# Mutations in a minibinder against an HTH marR-type domain-containing protein

The target is an HTH marR-type domain-containing protein from Streptomycetaceae.

Target sequence: MNTTSGLHDHLGYWLRRLSDEVHGRFEAELDRHGVTVSQWGVMISVFHGHDTTKAVAAHMDIDPGAVSRLVDRLAVKGLIRREPDPVSRRTVRLVLTEQGQSLVPELAEIADRNDTHYFGSLDADRRRQLEEWIRHLVGEAHPAPHTPPERSER

Starting binder sequence: MLTPRQERIIRQMVDLTAYTLRYRRRSEAGLRKAGSDEERARIRRSMERQARQFRRVSQYLLRRLQ

The predicted pose of the binder on its target:
Amino acid sequence: MNTTSGLHDHLGYWLRRLSDEVHGRFEAELDRHGVTVSQWGVMISVFHGHDTTKAVAAHMDIDPGAVSRLVDRLAVKGLIRREPDPVSRRTVRLVLTEQGQSLVPELAEIADRNDTHYFGSLDADRRRQLEEWIRHLVGEAHPAPHTPPERSER
Amino acid sequence: MLTPRQERIIRQMVDLTAYTLRYRRRSEAGLRKAGSDEERARIRRSMERQARQFRRVSQYLLRRLQ
């Protein structure tokens, strides 16, 4: 007769542990550059063309209020500013400052190194399979409402 | 041959160019629609600032390819 499932018997335990480790290391490295993981998400989204609060919120799959608060903190740090759109002045565009644009390549490298640190031992086929499995389980087969983690006043 | 690191840097350069081109296209459209010399001057100063930013970040990325 088998015993009740233990803590380590469920993939959810290991997935949470991996996620916590990946996120924690990335957060610690970003902290040396004065940004949180969510703030990085806003910056890279804007860099890739998602430059309104609504567009960033859709891209990050979080509510626009959370994006607005992240933008406020990034603006205090001198990394982003709000500008009226030159064509439609009532539209507010999110724009990386000089400091923000200079920082993006550095943060992207940190993200890439962190990814390599945890997943670099997987060959290309295993990495692709892992991504496919995770996206399948989270995405189209199992859609769920998503509330972004809110960061404290960093 | 390009290493994975070099490929990432080149991707960053492509993305920076795309960002810069989007910024300039919006600004040029704004210059065509501007209703005052003050508005045009503001848009031109913004474009000059962005051009300097593009040059600085591009130079950084080029150094990283070495």
């Amino acid at each position: 007769m088998n015993t009740t499932s233990g803590l380590h018997d469920h993939l959810g335990y290991w997935l949470r542990r991996l996620s916590d480790e990946v996120h924690g290391r990335f957060e610690a490295e970003l902290d040396r550059h004065g940004v949180t993981v969510s703030q990085w998400g806003v910056m890279i989204s804007v860099f890739h063309g998602h430059d309104t609060t609504k567009a960033v919120a859709a891209h990050m799959d979080i509510d626009p209020g959370a994006v607005s608060r992240l933008v406020d903190r990034l603006a205090v740090k001198g990394l982003i500013r709000r500008e009226p759109d030159p064509v439609s002045r009532r539209t507010v565009r999110l724009v990386l400052t000089e400091q923000g644009q200079s920082l993006v390549p550095e943060l992207a490298e940190i993200a890439d190194r962190n990814d390599t640190h945890y997943f670099g031992s997987l060959d290309a086929d295993r990495r692709r399979q892992l991504e496919e499995w995770i996206r399948h389980l989270v995405g189209e087969a199992h859609p769920a409402p998503h509330t972004p983690p809110e960061r404290s006043e960093r | 041959m390009l290493t994975p690191r070099q490929e990432r840097i080149i991707r960053q350069m492509v993305d920076l160019t795309a960002y810069t081109l989007r910024y300039r296209r919006r600004s040029e459209a704004g210059l065509r629609k501007a209703g005052s010399d003050e508005e045009r001057a503001r848009i031109r100063r913004s474009m000059e600032r962005q051009a300097r930013q593009f040059r600085r970040v591009s130079q950084y990325l080029l150094r990283r390819l070495q």

All structures and effects on binding described here are computed, not measured.

1. What does A29E, in the binder's first helix, do to the starting design? Result: The mutation is predicted to be beneficial, and this variant becomes the incumbent, the best design so far and the basis for the next trial. Ala29 only grazes target Val87, whereas Glu29 packs against it. Elsewhere, binder Tyr23 and Glu39 gain packing with target Arg93 and Arg89, respectively, and binder Asp15 loses contact with target His48, so the benefit may not be local.

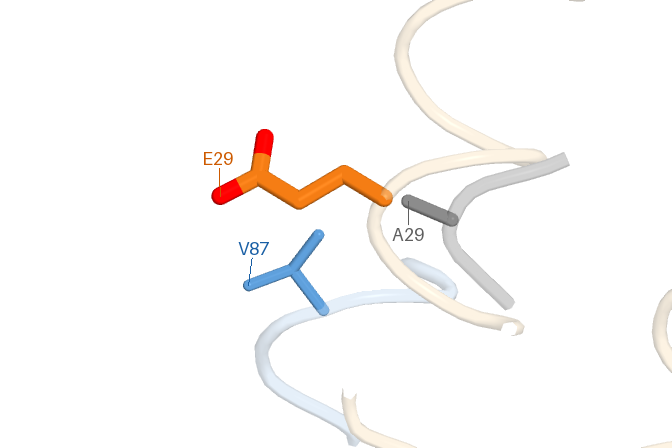
A29E beside target Val87, with the old side chain in gray, the new one in orange and the target in blue. Dashes in these pictures mark polar contacts in a single prediction; the discussion ignores those that don't recur across predictions.

2. How does Y60L, in the second helix, compare with the incumbent? Result: It is predicted to be strongly beneficial and is carried forward. Tyr60 hydrogen-bonds to target Glu106, while Leu60 merely brushes target Ser102. These contacts do not explain the gain, though leucine's preference for helices may contribute.

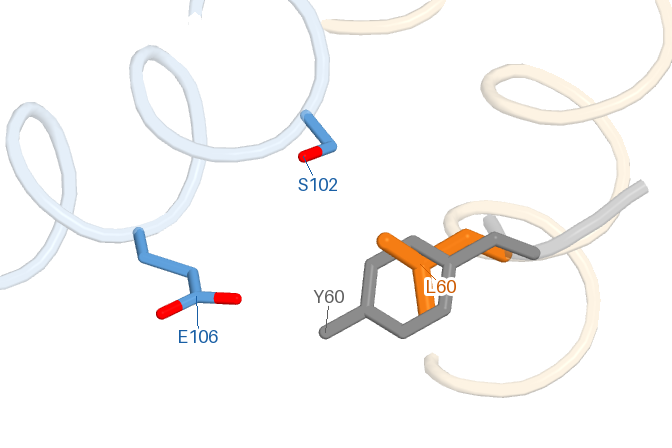
Y60L with target Ser102 and Glu106.

3. What follows from I43M in the second helix? Result: A strongly deleterious effect is predicted, so Ile43 stays. Both side chains rest on target Pro86, but binder Arg26 loses its packing on target Val87, gains a salt bridge to target Asp51 and lies near target Arg93. Branched isoleucine may seat this target loop better than flexible methionine does.

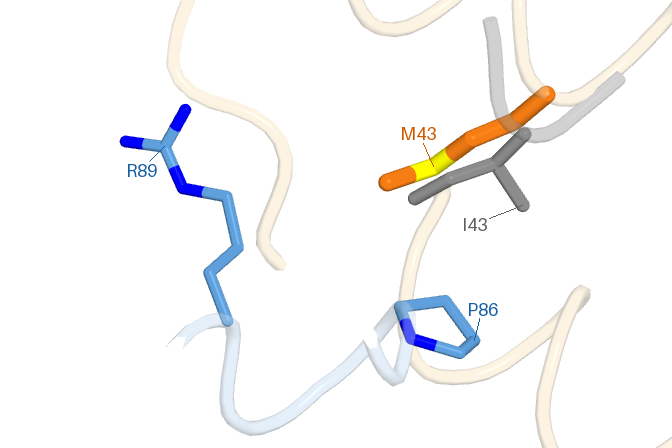
I43M with target Pro86 and Arg89.

4. How does the design respond to Q53Y in the second helix? Result: The mutation is predicted to be deleterious and is dropped. Gln53 packs against target Glu98 and hydrogen-bonds to target Gln101; Tyr53 lies against both and target Thr97, without that bond. Among other shifts, binder Tyr23 loses contact with target Arg93, suggesting that the bulky ring alters how the binder sits.

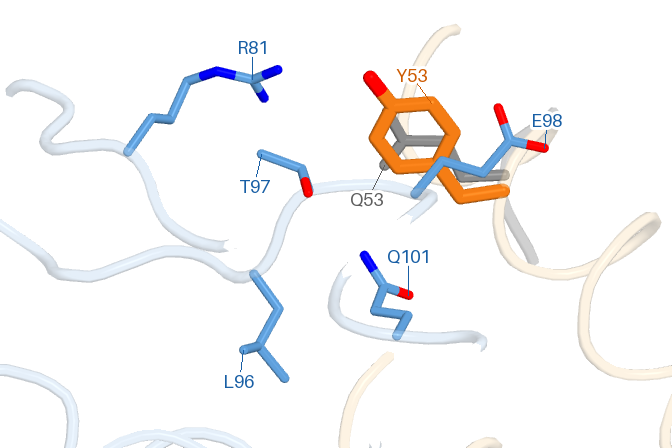
Q53Y with target Arg81, Leu96, Thr97, Glu98 and Gln101.

5. What is the effect of R42Q in the second helix? Result: It is predicted to be neutral, and the incumbent stands. Arg42 makes only glancing contact with target Arg89, whereas Gln42 forms a hydrogen bond to it. Such a bond may do little more than replace bonds to water.

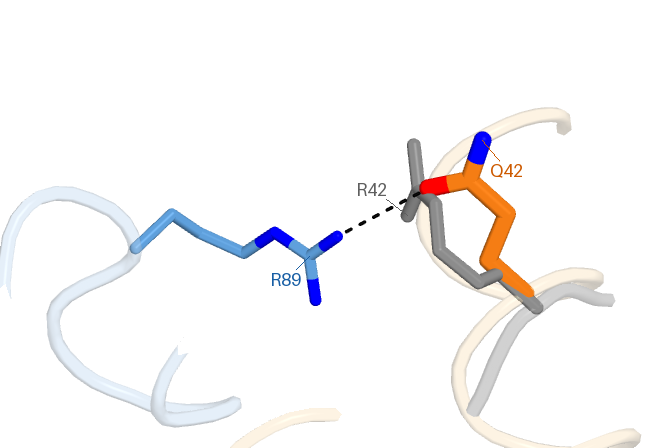
R42Q with target Arg89.

6. What happens with D15L in the first helix? Result: The prediction is deleterious, and Asp15 is retained. In the current incumbent, Asp15 again hydrogen-bonds to target His48 and packs against target Phe47. Leucine keeps only the packing. The polar contact may matter, although it comes and goes among models that contain Asp15.

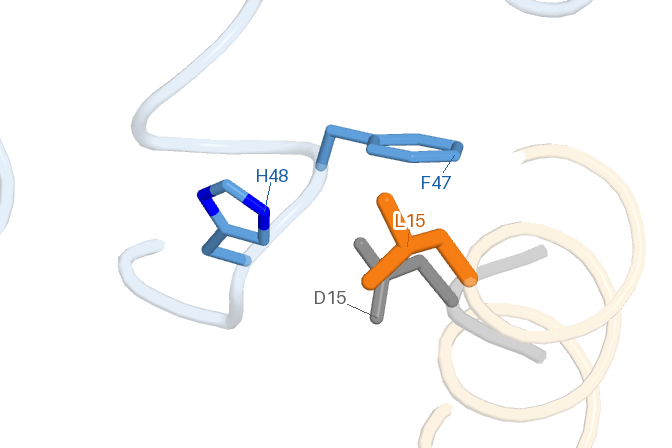
D15L with target Phe47 and His48.

7. How does R26S, in the first helix, fare? Result: It is predicted to be strongly deleterious and is set aside. Arg26 forms a salt bridge with target Asp85 and lies along target Pro86 and Val87. Serine trades all this for a hydrogen bond to target Arg93, probably because it has neither the charge nor the reach to engage the loop.

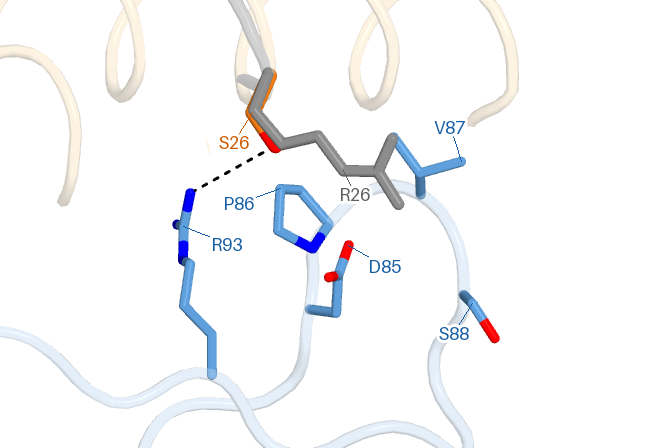
R26S with target Asp85, Pro86, Val87, Ser88 and Arg93.

8. What does V57N do in the second helix? Result: A deleterious effect is predicted, so Val57 stays. Both residues pack against target Gln101 and Ser102, leaving no obvious explanation in the contacts. Asparagine may lose out because it is more polar and less suited to a helix.

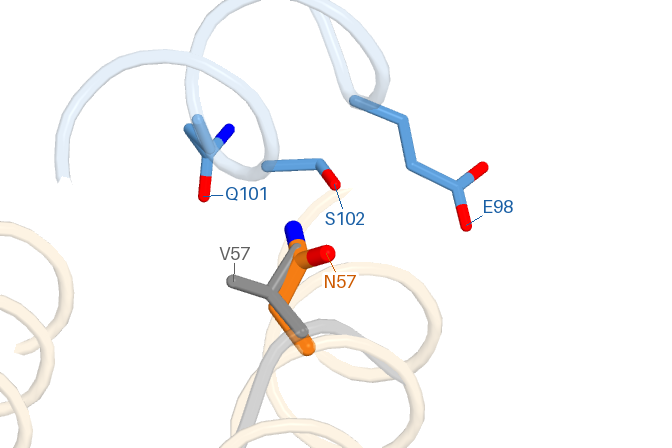
V57N with target Glu98, Gln101 and Ser102.

9. What about V57H at the same position? Result: This mutation is predicted to be strongly deleterious and is not kept. Histidine retains valine's contact with target Ser102 but not with target Gln101. Binder Gln12 also loses its hydrogen bond to the backbone of target Pro105, while binder Tyr19 and Tyr23 lose packing with target Val46 and Arg93, respectively. The larger ring seems to unsettle the wider interface.

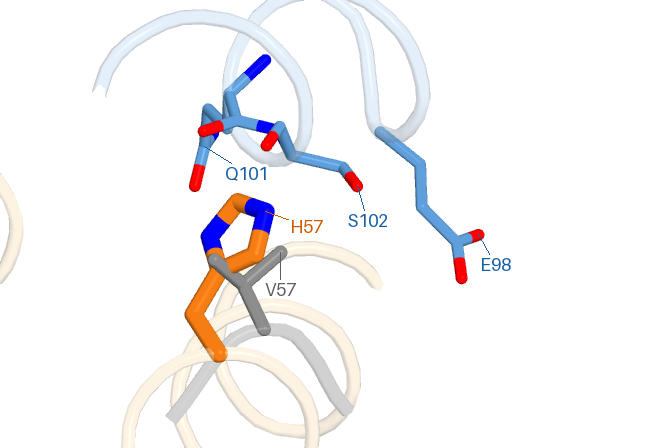
V57H with target Glu98, Gln101 and Ser102.

10. How does R22F, in the first helix, compare? Result: It is predicted to be strongly deleterious, and the incumbent is unchanged. Arg22 hydrogen-bonds to the backbone of target Phe47 and rests against target His48 and Gly49. The variant cannot be placed reliably on the target, so its contacts are unknown, but a phenyl ring could not supply that hydrogen bond.

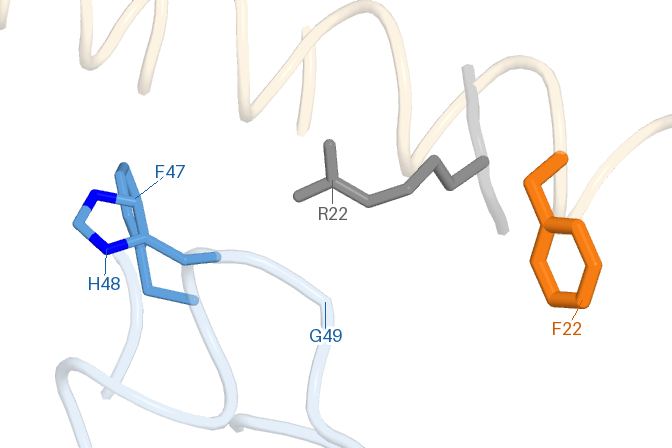
R22F with target Phe47, His48 and Gly49.

11. What is the effect of V57D in the second helix? Result: The prediction is strongly deleterious, so valine remains. The model gives no dependable arrangement of this complex. A plausible cause is the cost of stripping water from a charged group where valine packs against target Gln101 and Ser102.

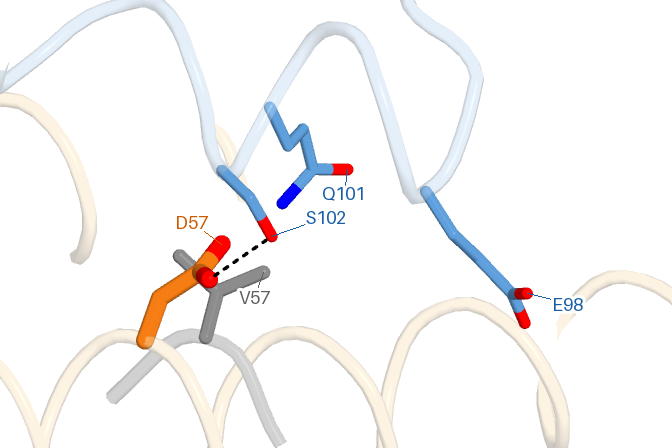
V57D with target Glu98, Gln101 and Ser102.

12. What happens with Q53I in the second helix? Result: The mutation is predicted to be beneficial and joins the incumbent. Isoleucine keeps the contact with target Glu98 and replaces glutamine's hydrogen bond to target Gln101 with packing. Binder Arg56 stops packing against target Glu98 but still forms a salt bridge with it. Given the outcome with tyrosine, this site appears to suit a compact hydrophobic side chain.

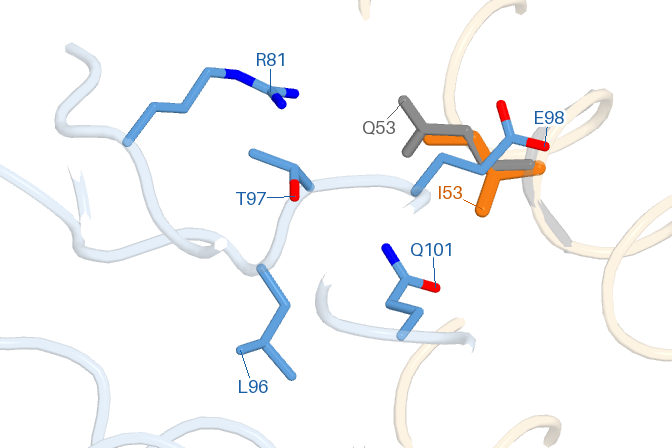
Q53I with target Arg81, Leu96, Thr97, Glu98 and Gln101.

13. How does the design respond to Y19W in the first helix? Result: A strongly deleterious effect is predicted, and Tyr19 is kept. Tyrosine nestles among target Val46, Phe47, Leu96 and Gln101 and hydrogen-bonds to the backbone of target Leu96. Tryptophan bonds to the backbone of target Val46 instead and packs against target Phe47, Val95 and Gln101. The site probably depends on tyrosine's size and the placement of its hydroxyl.

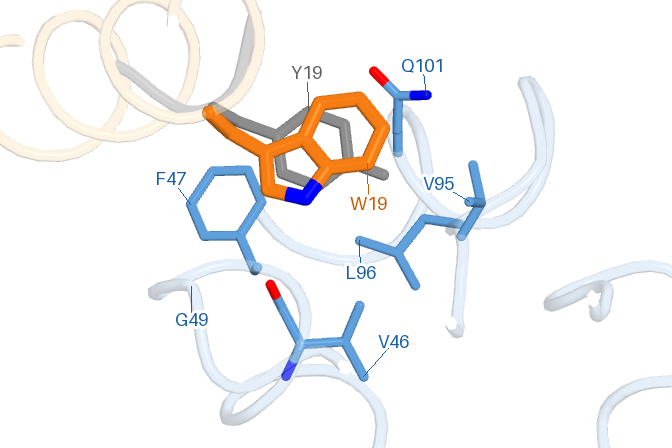
Y19W with target Val46, Phe47, Gly49, Val95, Leu96 and Gln101.

14. What follows from R26Y in the first helix? Result: It is predicted to be strongly deleterious and is discarded. Tyrosine still packs against target Arg93 and removes a positive charge from beside it, but loses the salt bridge to target Asp85 and the packing on target Pro86 and Val87. As with serine, giving up the loop is the likely cost.

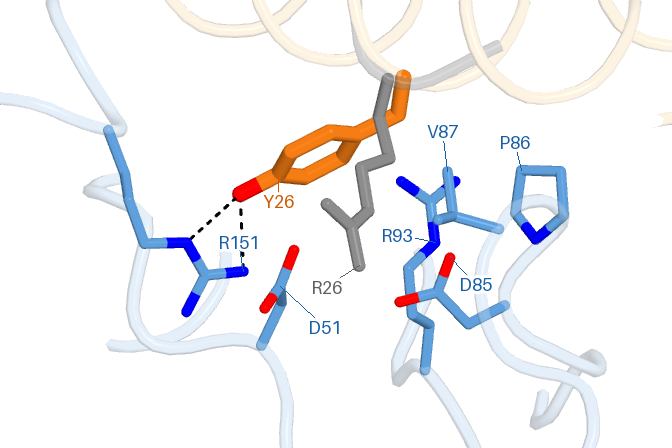
R26Y with target Asp51, Asp85, Pro86, Val87 and Arg93.

15. What does R49E do in the second helix? Result: The charge reversal is predicted to be neutral, so Arg49 stays. Arginine pairs with target Glu83 but also sits near the positive target Arg81, while glutamate makes no lasting target contact. Losing an attraction and a repulsion together may leave the balance unchanged.

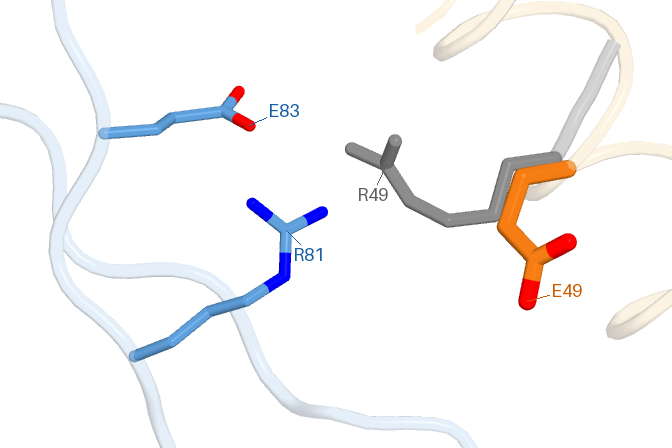
R49E with target Arg81 and Glu83.

16. How does E29R, in the first helix, fare? Result: The prediction is neutral, and Glu29 remains. Glutamate packs against target Val87, which arginine only skims. Neither negative charge nor that packing therefore seems essential; the advantage over alanine may come from an indirect effect of a longer side chain.

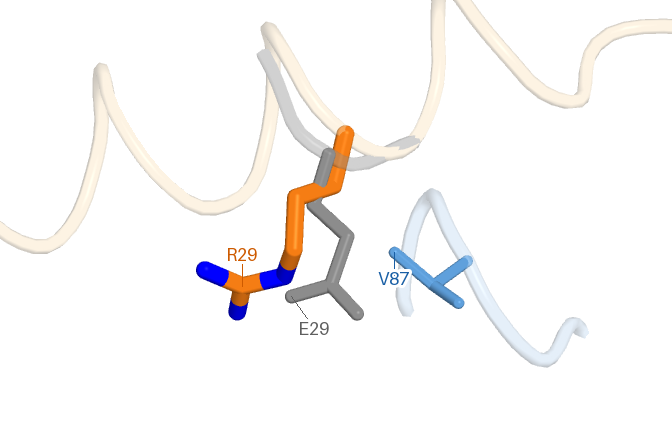
E29R with target Val87.

17. What is the effect of R22Y in the first helix? Result: It is predicted to be deleterious and is not adopted. Tyrosine packs against and hydrogen-bonds to target Asp51, abandoning arginine's contacts with target Phe47, His48 and Gly49. The new bond may compensate in part, which would fit a milder loss than with phenylalanine.

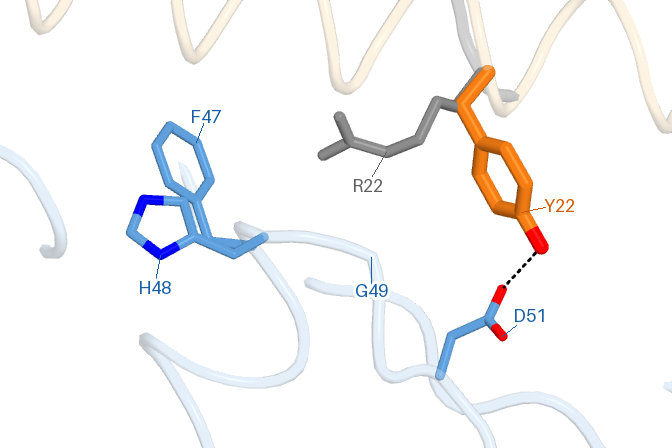
R22Y with target Phe47, His48, Gly49 and Asp51.

18. What happens with R42L in the second helix? Result: A neutral effect is predicted, leaving the incumbent in place. Here Arg42 lies near the similarly charged target Arg89, whereas leucine has no persistent target contact. Together with the glutamine trial, this suggests that the position contributes little.

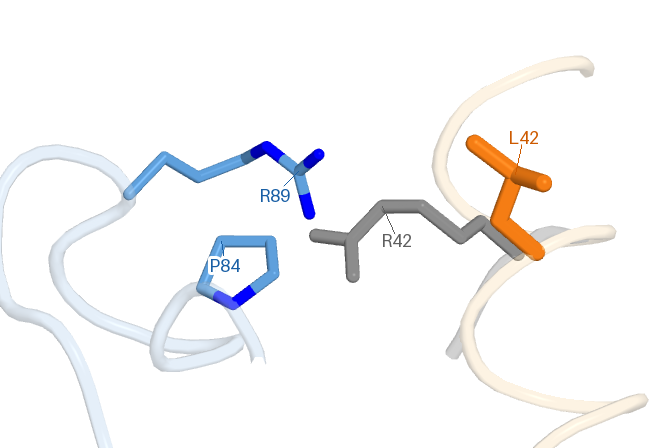
R42L with target Pro84 and Arg89.

19. How does R56Y, in the second helix, compare? Result: The mutation is predicted to be neutral, and Arg56 is retained. Arginine's salt bridge to target Glu98 gives way to tyrosine packing against the same residue. The interactions may be of similar value here.

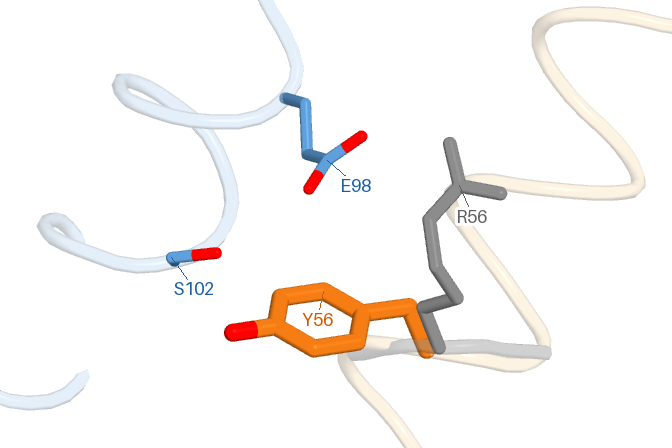
R56Y with target Glu98 and Ser102.

The best design overall is A29E+Q53I+Y60L, a combination predicted to be strongly beneficial relative to the start, with a confidently modelled interface.

Final binder sequence: MLTPRQERIIRQMVDLTAYTLRYRRRSEEGLRKAGSDEERARIRRSMERQARIFRRVSQLLLRRLQ

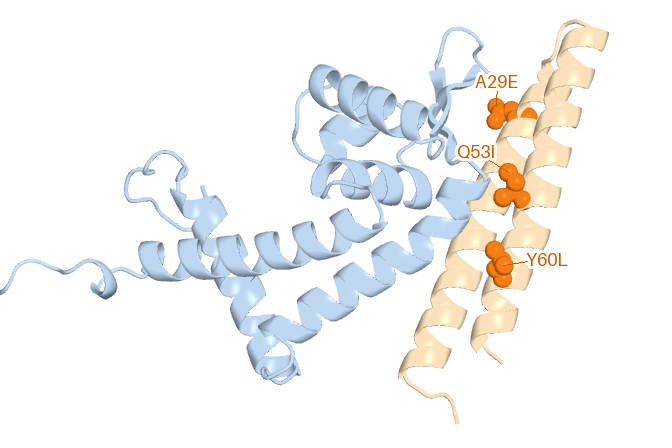
The final complex, with the target in pale blue, the binder in pale orange and the side chains of A29E+Q53I+Y60L as orange spheres.

Against this target, the predictions favor a first helix anchored by Tyr19, Arg22 and Arg26. Binder Tyr19 fits beside target Val46 and Phe47 and bonds to the backbone of target Leu96. Binder Arg22 bonds to the backbone of target Phe47, and binder Arg26 has the length and charge to engage the target loop from Asp85 to Val87. Aspartate is preferred to leucine at binder position 15, and either glutamate or arginine serves at 29.

On the binder's second helix, the predictions favor compact aliphatic side chains: Ile43 against target Pro86, Ile53 and Val57 against the target helix bearing Glu98, Gln101 and Ser102, and leucine over tyrosine at binder position 60. Binder positions 42, 49 and 56 tolerate the replacements tried, even where a salt bridge is lost.

The binder substitutions that the predictions advise against are tryptophan at 19, phenylalanine or tyrosine at 22, serine or tyrosine at 26, methionine at 43, tyrosine at 53, and polar or charged residues at 57. At the anchoring positions, a new hydrogen bond is not expected to make up for the contacts it displaces.